Editing a nanobody against a mycobacterial DUF2694 protein

The target is a DUF2694 domain-containing protein from Mycobacteriaceae: MEPDPAFDVQHPSGQLLFRSCRGGYLHSVVLTESAMQADAQSLSRAILLTADVSHLRALMEVRSEILAAGHTPSEEVPGESELRAASAALAEHQLHP

The starting binder is a nanobody of 117 residues: EVQLVESGGGLVQPGGSLTLSCAASGFSLRYFIVAWYRQAPGKKRELVAFITTDNGIGYMDSVKGRFTISRDNAKNSVYLQMNSLRAEDTAVYYCAALLIRSGEDSWGQGTLVTVSS

Backbone model:
Amino acid sequence: MEPDPAFDVQHPSGQLLFRSCRGGYLHSVVLTESAMQADAQSLSRAILLTADVSHLRALMEVRSEILAAGHTPSEEVPGESELRAASAALAEHQLHP
Amino acid sequence: EVQLVESGGGLVQPGGSLTLSCAASGFSLRYFIVAWYRQAPGKKRELVAFITTDNGIGYMDSVKGRFTISRDNAKNSVYLQMNSLRAEDTAVYYCAALLIRSGEDSWGQGTLVTVSS
Repeated sequence: MEPDPAFDVQHPSGQLLFRSCRGGYLHSVVLTESAMQADAQSLSRAILLTADVSHLRALMEVRSEILAAGHTPSEEVPGESELRAASAALAEHQLHP
Repeated sequence: EVQLVESGGGLVQPGGSLTLSCAASGFSLRYFIVAWYRQAPGKKRELVAFITTDNGIGYMDSVKGRFTISRDNAKNSVYLQMNSLRAEDTAVYYCAALLIRSGEDSWGQGTLVTVSS
């Protein structure tokens, strides 16, 4: 039975893919050989930003379930503004050799 | 104050095993992505493995199946189990805690792993 990878996020360079499952946990990560040769600081940022977006996208489903049940998510549950900010930061990031 | 301390490096024969530890003091690792990097003489520092705050894991292809990263939040530590070591794994290994908000990463001083007959 195949996993349910609902929340794939790829770095703009095309060199990192984070796949998350329903429930918000990370299923897998794929890096290209070129990514492995990138500058360590740049690669660390790429990992951080891509993982953050992948996790936040998965959490939006949890947030939707809370709202559909007629409840207000606690302030600790990230919302759309957090996802938007993280997505923008990822979109602007460049992976340097 | 804020420190990451790597340990567990040493001299090992090809095919051997080592466990590296990364212990944090002055802050909690549970809120950080933690990565292991390595640097051999004359080469760029390269990513080996990382573990996210929710235990997502990535490995470079050449270490998949041989290395295992894990996190123990109760001990405020991250570990790298290295099996089936090869000469090409010889390097200084560094752990890093990746900081989302500041853009600055914390690094340890490194621990040397030498794989030699």

The target site is mostly helical. It includes Met36, Ala40, Ser44, Arg45, Ile47, Leu48, Ala51, Asp52 and His55, with Ala86 on another helical stretch. Alongside, the loop residue Leu26 leads into a strand carrying His27, Ser28, Val29 and Leu31. Numbering runs sequentially along each chain and follows no antibody scheme.

All structures and outcomes here are computed predictions, and none has been measured in an experiment. Each variant is made from the template, meaning the best design so far, and its edits are carried forward only if it does better. The first template is the starting nanobody, which cannot be placed reliably on the target, so its contacts are unknown.

Will the target be bound less tightly after editing Gly56 to Leu in the binder's CDR2 loop? Yes, the prediction is for weaker binding. Leucine adds hydrophobic bulk where there was no side chain, but the placement remains too uncertain to show why it fares worse.

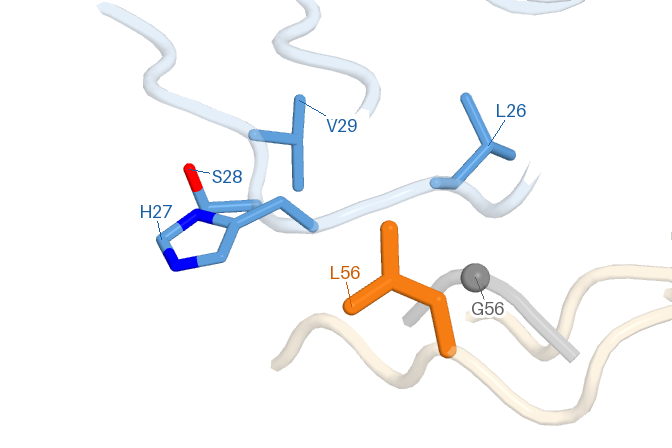
Gly56 to Leu, with the old residue in gray, the new one in orange and the target's Leu26, His27, Ser28 and Val29 in blue. Here and below, any dashes link polar atoms that lie close in one sampled model; some don't hold up in repeat predictions, and the text doesn't count them.

Could Thr52 to Glu, Gly56 to Lys and Tyr59 to Phe in CDR2, with Ile100 to Leu in CDR3, cost the binder some of its grip? Yes, the predicted grip loosens. Two charges arrive and no dependable interface emerges, so none of the four edits can be singled out.

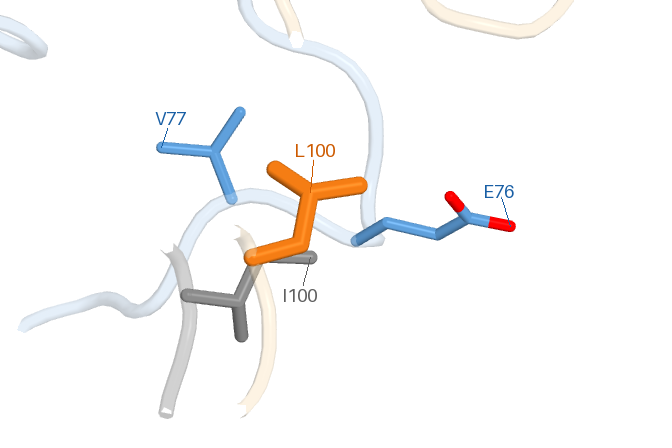
Ile100 to Leu near the target's Glu76 and Val77, with the old binder laid onto the new pose.

Is Thr52 to Met, alone in CDR2, favourable or unfavourable for binding? It is predicted to be unfavourable. A short, branched side chain with a hydroxyl gives way to a long, flexible, nonpolar one, with no trustworthy contacts to explain the result.

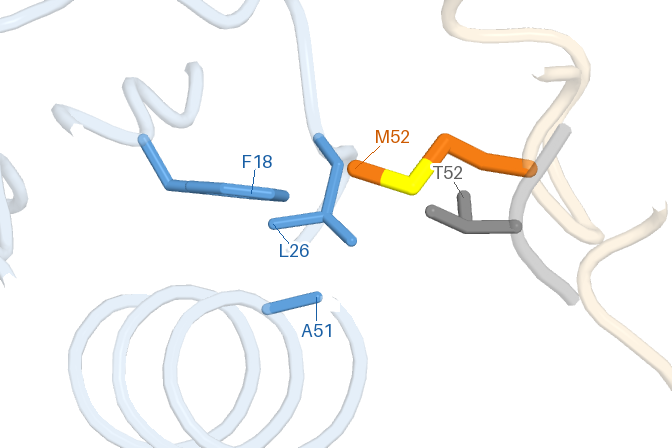
Thr52 to Met, shown with the target's Phe18, Leu26 and Ala51.

Will the target be held less tightly if Thr52 to Met comes with Gly56 to Phe and, in CDR3, Ile100 to Trp and Gly103 to Gln? Yes, less tightly in the model. All four residues grow, two of them into aromatics, yet the nanobody still finds no definite position.

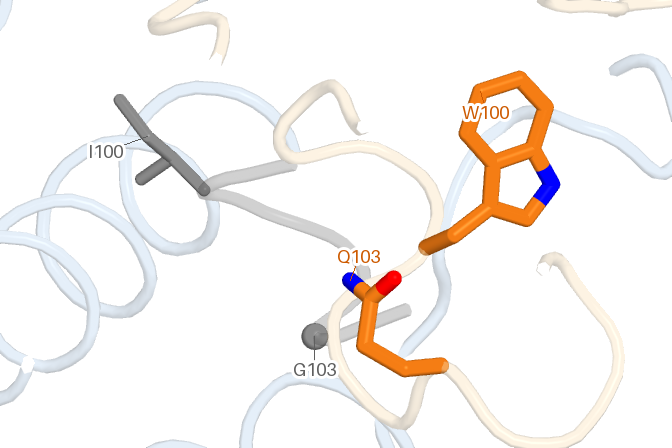
Ile100 to Trp and Gly103 to Gln, with the old binder laid onto the new pose and no target residue near enough to draw.

Could Gly56 to Glu, which puts a negative charge in CDR2, weaken the binder's hold? Yes, the computed hold is weaker. Like leucine, glutamate removes some of glycine's backbone freedom, but the complex is too uncertain to say whether that matters.

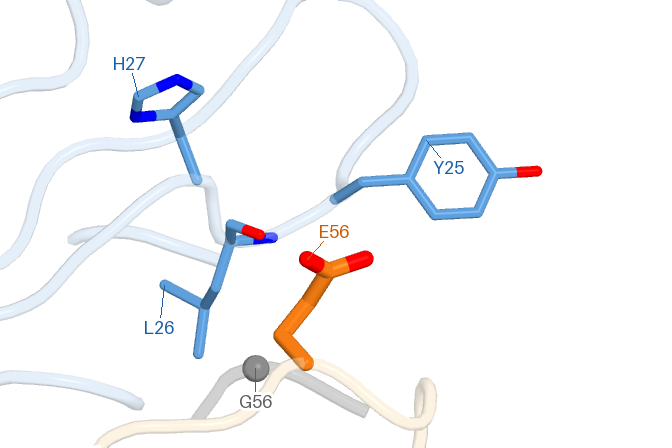
Gly56 to Glu beside the target's Tyr25, Leu26 and His27.

Does Leu98 to Gln in CDR3 favour or disfavour binding? The prediction goes against it. A hydrophobic side chain becomes a polar amide of similar size, and what either would touch remains unresolved.

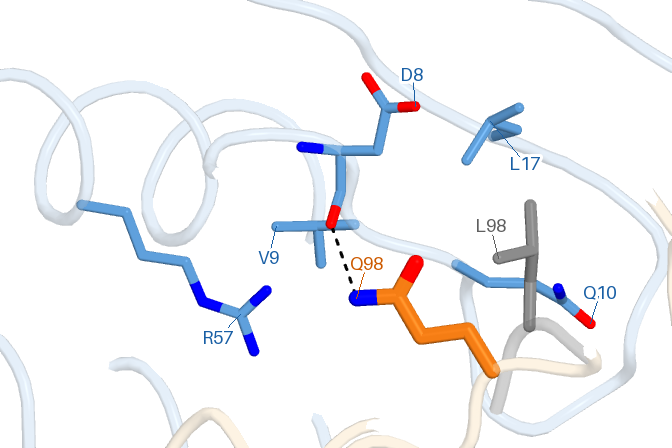
Leu98 to Gln near the target's Asp8, Val9, Gln10, Leu17 and Arg57, with the old binder laid onto the new pose.

Will binding be less tight after Ile33 to Val in CDR1, together with Asp54 to Ser, Gly56 to Gln and Ile57 to Val in CDR2? Yes, it is expected to be less tight. The edits trim two hydrophobic side chains, remove a charge and add an amide, without settling the binder on the target.

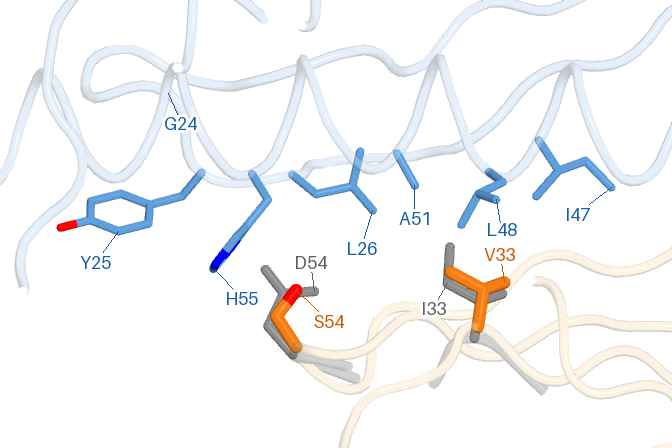
Ile33 to Val and Asp54 to Ser, with target residues including Tyr25, Leu26, Ile47 and Leu48.

Could Ile33 to Thr, Ile57 to Phe, Tyr59 to Ile and Leu98 to Phe, spread over all three binding loops, cost some grip? Yes, the modelled grip slackens. Two aromatic rings are added and one is removed, but no reliable complex reveals which change matters.

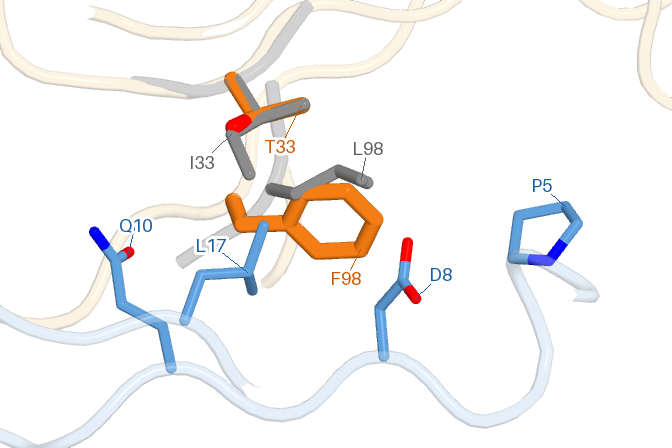
Leu98 to Phe and Ile33 to Thr near the target's Pro5, Asp8, Gln10 and Leu17, with the old binder laid onto the new pose.

Are Phe50 to Tyr and Thr52 to Glu in CDR2, with Leu98 to Asp and Ile100 to Leu in CDR3, favourable or unfavourable? Together they are computed to be unfavourable. The loops gain two negative charges, and their position on the target stays in doubt.

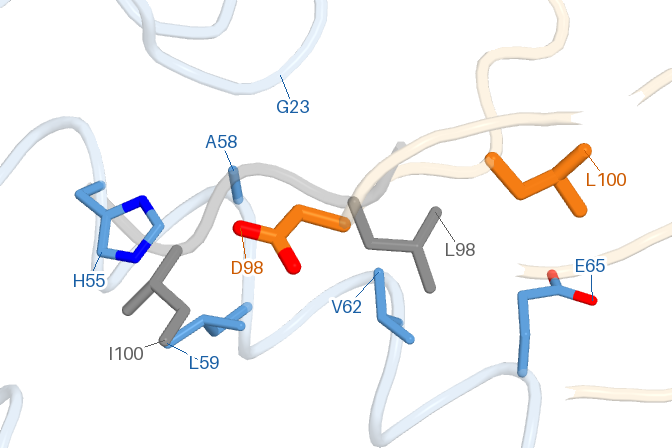
Ile100 to Leu and Leu98 to Asp near target residues including His55, Leu59 and Val62, with the old binder laid onto the new pose.

Will the target be bound less tightly after Leu99 to Ser in CDR3? No, it is predicted to be bound more tightly, and this variant becomes the template. The nanobody now has a credible position, in which Ser99 only grazes the target's Arg45 and Leu48. So light a contact suggests that the gain comes from removing leucine's bulk, perhaps letting the neighbouring binder residues settle against the helix.

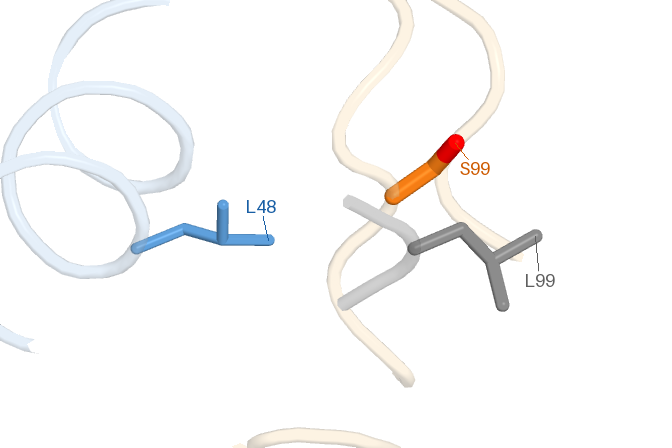
Leu99 to Ser beside the target's Leu48.

Could Gly56 to Arg, Tyr59 to Trp, Leu98 to Lys and Ser99 to Leu loosen the grip? In the template, Gly56 brushes the target's Leu26, Tyr59 brushes Met36, and Ser99 grazes Arg45 and Leu48, while Leu98 rests against Ser44 and Leu48. Yes, the predicted grip loosens greatly, and the placement becomes uncertain again. Restoring Leu99 and putting a charge against a hydrophobic contact are both plausible causes, but the variant cannot separate them from the CDR2 edits.

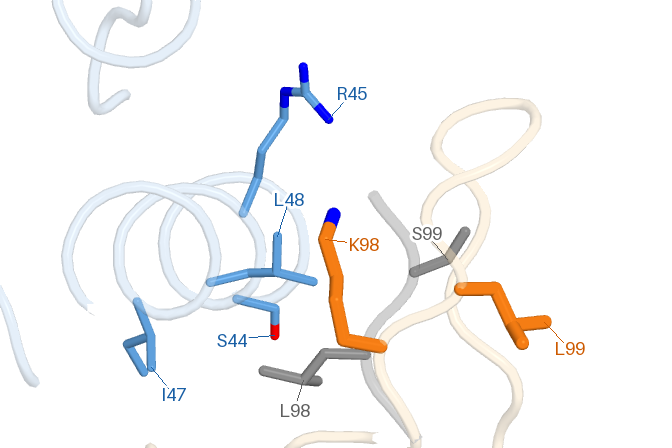
Leu98 to Lys and Ser99 to Leu by the target's Ser44, Arg45, Ile47 and Leu48, with the variant laid onto the earlier design's pose.

Is Gly56 to Val favourable or unfavourable, where the glycine only skims the target's Leu26? It is favourable in the model, and Val56 joins the template. Valine lies against the target's Leu26, His27, Ser28 and Val29. Nearby, the binder's Thr52 now meets Leu26, while its Asp54 contacts Tyr25 and hydrogen bonds to the Leu26 backbone. A compact, branched side chain probably fills space and steadies CDR2 along the strand. The other replacements at position 56 all came with Leu99, so they are not a fair comparison with valine.

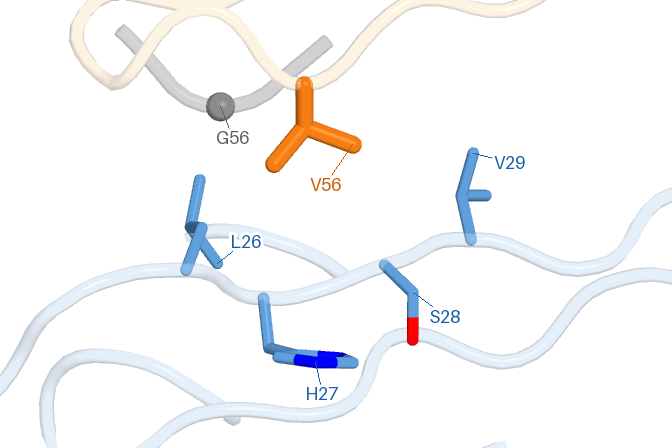
Gly56 to Val with the target's Leu26, His27, Ser28 and Val29.

Will the target be held less tightly after Asp54 to Glu and Gly58 to Val in CDR2, plus Ile100 to Leu and Glu104 to Thr in CDR3? Asp54 has its contacts with Tyr25 and Leu26, Ile100 leans on the target's Leu48 and Asp52, and the other two have no lasting partner. No, the computed binding is far tighter, and all four edits are kept.

Val58 now covers the target's Val29 and Leu31, and Leu100 sits against Leu48 and Ala51. Glu54 retains packing with Leu26, and Thr104 just reaches Leu48. The binder's Leu98 also gains Ile47, and its Gly103 backbone hydrogen bonds to Arg45. In exchange, the binder's Ile33 leaves Leu48, Val56 leaves His27, and Asp105 loses a salt bridge to Arg45. Better hydrophobic coverage of both strand and helix may outweigh those losses, though no single edit can take the credit.

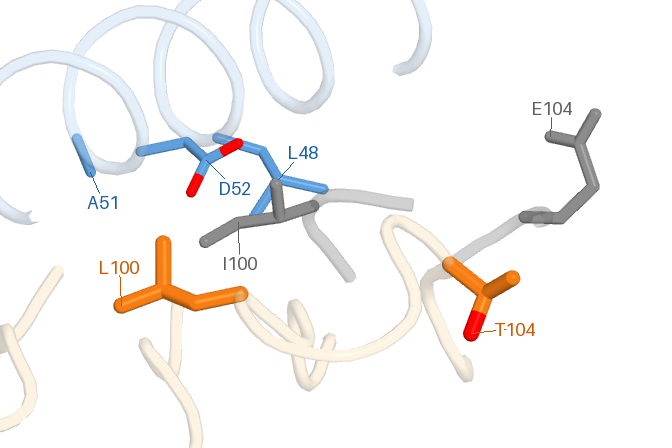
Ile100 to Leu and Glu104 to Thr by the target's Leu48, Ala51 and Asp52, with the old binder laid onto the new pose.

Could Val58 to Leu, at the CDR2 contact with the target's Val29 and Leu31, cost the binder some grip? Yes, the modelled grip weakens sharply, so valine stays. Leucine keeps both partners and reaches Met36, while the binder's Phe50, Glu54 and Val56 pick up Phe18, Tyr25 and His27 respectively. However, Val56 loses Leu26 and Val29. The longer side chain seems to shift the loop out of a better fit, which new contacts do not make up for.

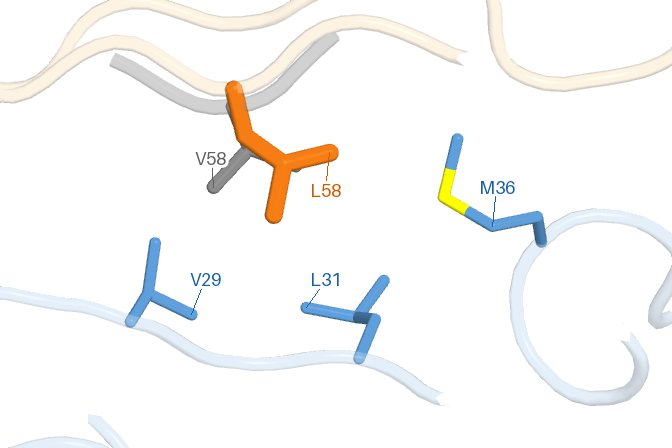
Val58 to Leu with the target's Val29, Leu31 and Met36.

Does Asp105 to Glu in CDR3 help or hinder binding, given that the aspartate makes only a glancing contact with the target's Ser44? It is predicted to help, and Glu105 enters the template. Glutamate lightly touches the target's Gln41, Ser44 and Arg45. Elsewhere, the binder's framework Tyr37 gains a hydrogen bond to the Ser44 backbone, and Leu100 reaches His55. Carrying the same charge on a longer side chain may let the binder sit better along the helix, although Glu105 shows no salt bridge in this variant.

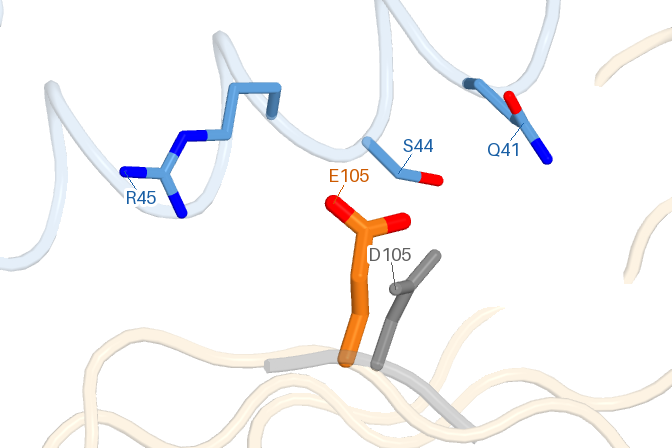
Asp105 to Glu beside the target's Gln41, Ser44 and Arg45.

Will binding be less tight after Glu54 to Met in CDR2? In the current template, the glutamate both rests on the target's Leu26 and hydrogen bonds to its backbone. Yes, binding is expected to be much less tight. Methionine keeps the packing but loses the hydrogen bond, and the binder's Leu100 slips away from His55. This suggests that a side chain of similar length is not enough without a polar tip.

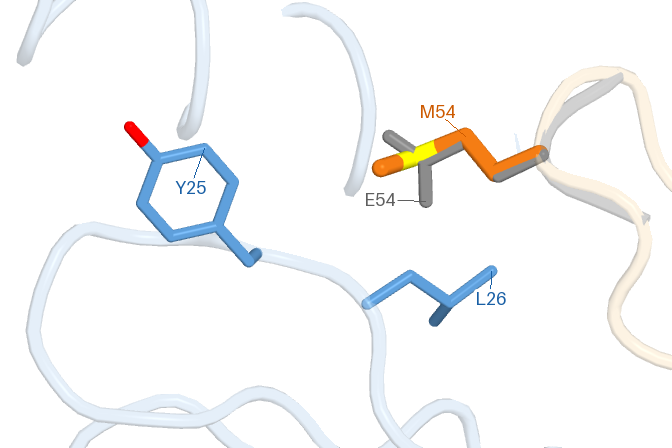
Glu54 to Met next to the target's Tyr25 and Leu26.

Could Glu54 to Ser, starting from the same two interactions with Leu26, weaken the hold? Yes, the predicted hold weakens, though less than with methionine, and Glu54 remains. Serine keeps the hydrogen bond but loses the packing, while the binder's Val56 parts from Leu26 and Val58 from Val29. Glutamate probably beats both replacements because it combines reach with hydrogen bonding.

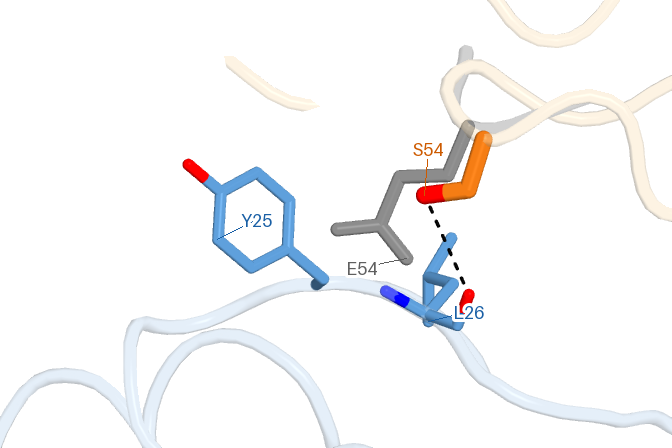
Glu54 to Ser next to the target's Tyr25 and Leu26.

Are Thr53 to Ile in CDR2 and Gly103 to Arg in CDR3 favourable or unfavourable? Thr53 has no consistent partner, while Gly103 makes a backbone hydrogen bond to the target's Arg45. The pair is computed to be favourable, and both edits are kept. Ile53 lies against the target's His55. Arg103 preserves the backbone bond, forms a salt bridge with Asp52 and contacts Ala86. The added packing and the charge pairing could each contribute, and this variant does not separate them.

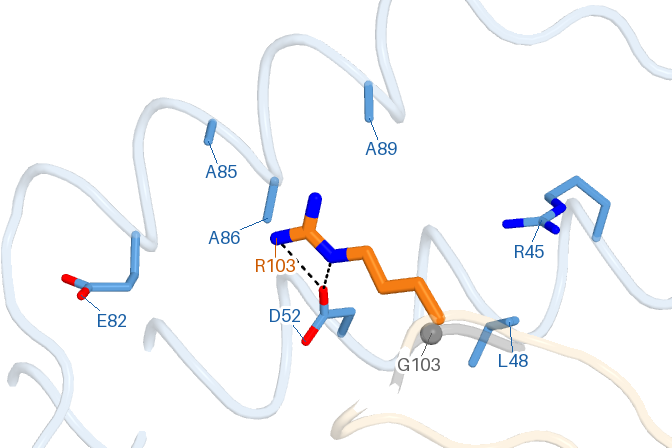
Gly103 to Arg among target residues including Arg45, Asp52, Glu82 and Ala86.

This variant is the best design overall, with predicted binding far better than at the start. It carries Thr53 to Ile, Asp54 to Glu, Gly56 to Val, Gly58 to Val, Leu99 to Ser, Ile100 to Leu, Gly103 to Arg, Glu104 to Thr and Asp105 to Glu.

Its sequence is: EVQLVESGGGLVQPGGSLTLSCAASGFSLRYFIVAWYRQAPGKKRELVAFITIENVIVYMDSVKGRFTISRDNAKNSVYLQMNSLRAEDTAVYYCAALSLRSRTESWGQGTLVTVSS

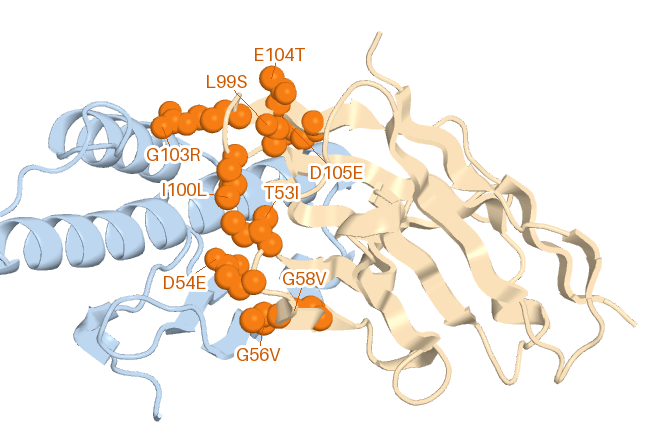
The whole final complex, with the target in pale blue, the binder in pale orange and the side chains that differ from the start as orange spheres.

What, then, does this target want from a binder? Along its loop and strand from Leu26 to Leu31, the predictions favour compact hydrophobic side chains in CDR2: valines at 56 and 58, supported by Phe50 and Thr52. At binder position 54 they favour the length and polar tip of glutamate, although its hydrogen bond comes and goes, and only its packing appears in the final design.

Along the helix, the predictions favour hydrophobic cover for the target's Ile47, Leu48, Ala51 and His55, supplied by the binder's Ile33, Phe50, Ile53, Leu98 and Leu100, with a small serine at 99. Complementary charges border that patch in the final model, where the binder's Arg103 pairs with Asp52 and its Glu105 now pairs with Arg45. The framework takes part too, with Tyr37 hydrogen bonding to the target's Ala40 and Ser44, and Leu47 resting on Met36 and Leu43. The binder's Asp61 lies near the like charge of the target's Glu33, a possible weakness that no variant tests.

The predictions argue against leucine at binder positions 99 and 58, and against methionine or serine at 54. Less firmly, since the evidence comes from combined edits or uncertain placements, they also discourage polar or charged replacements for Leu98.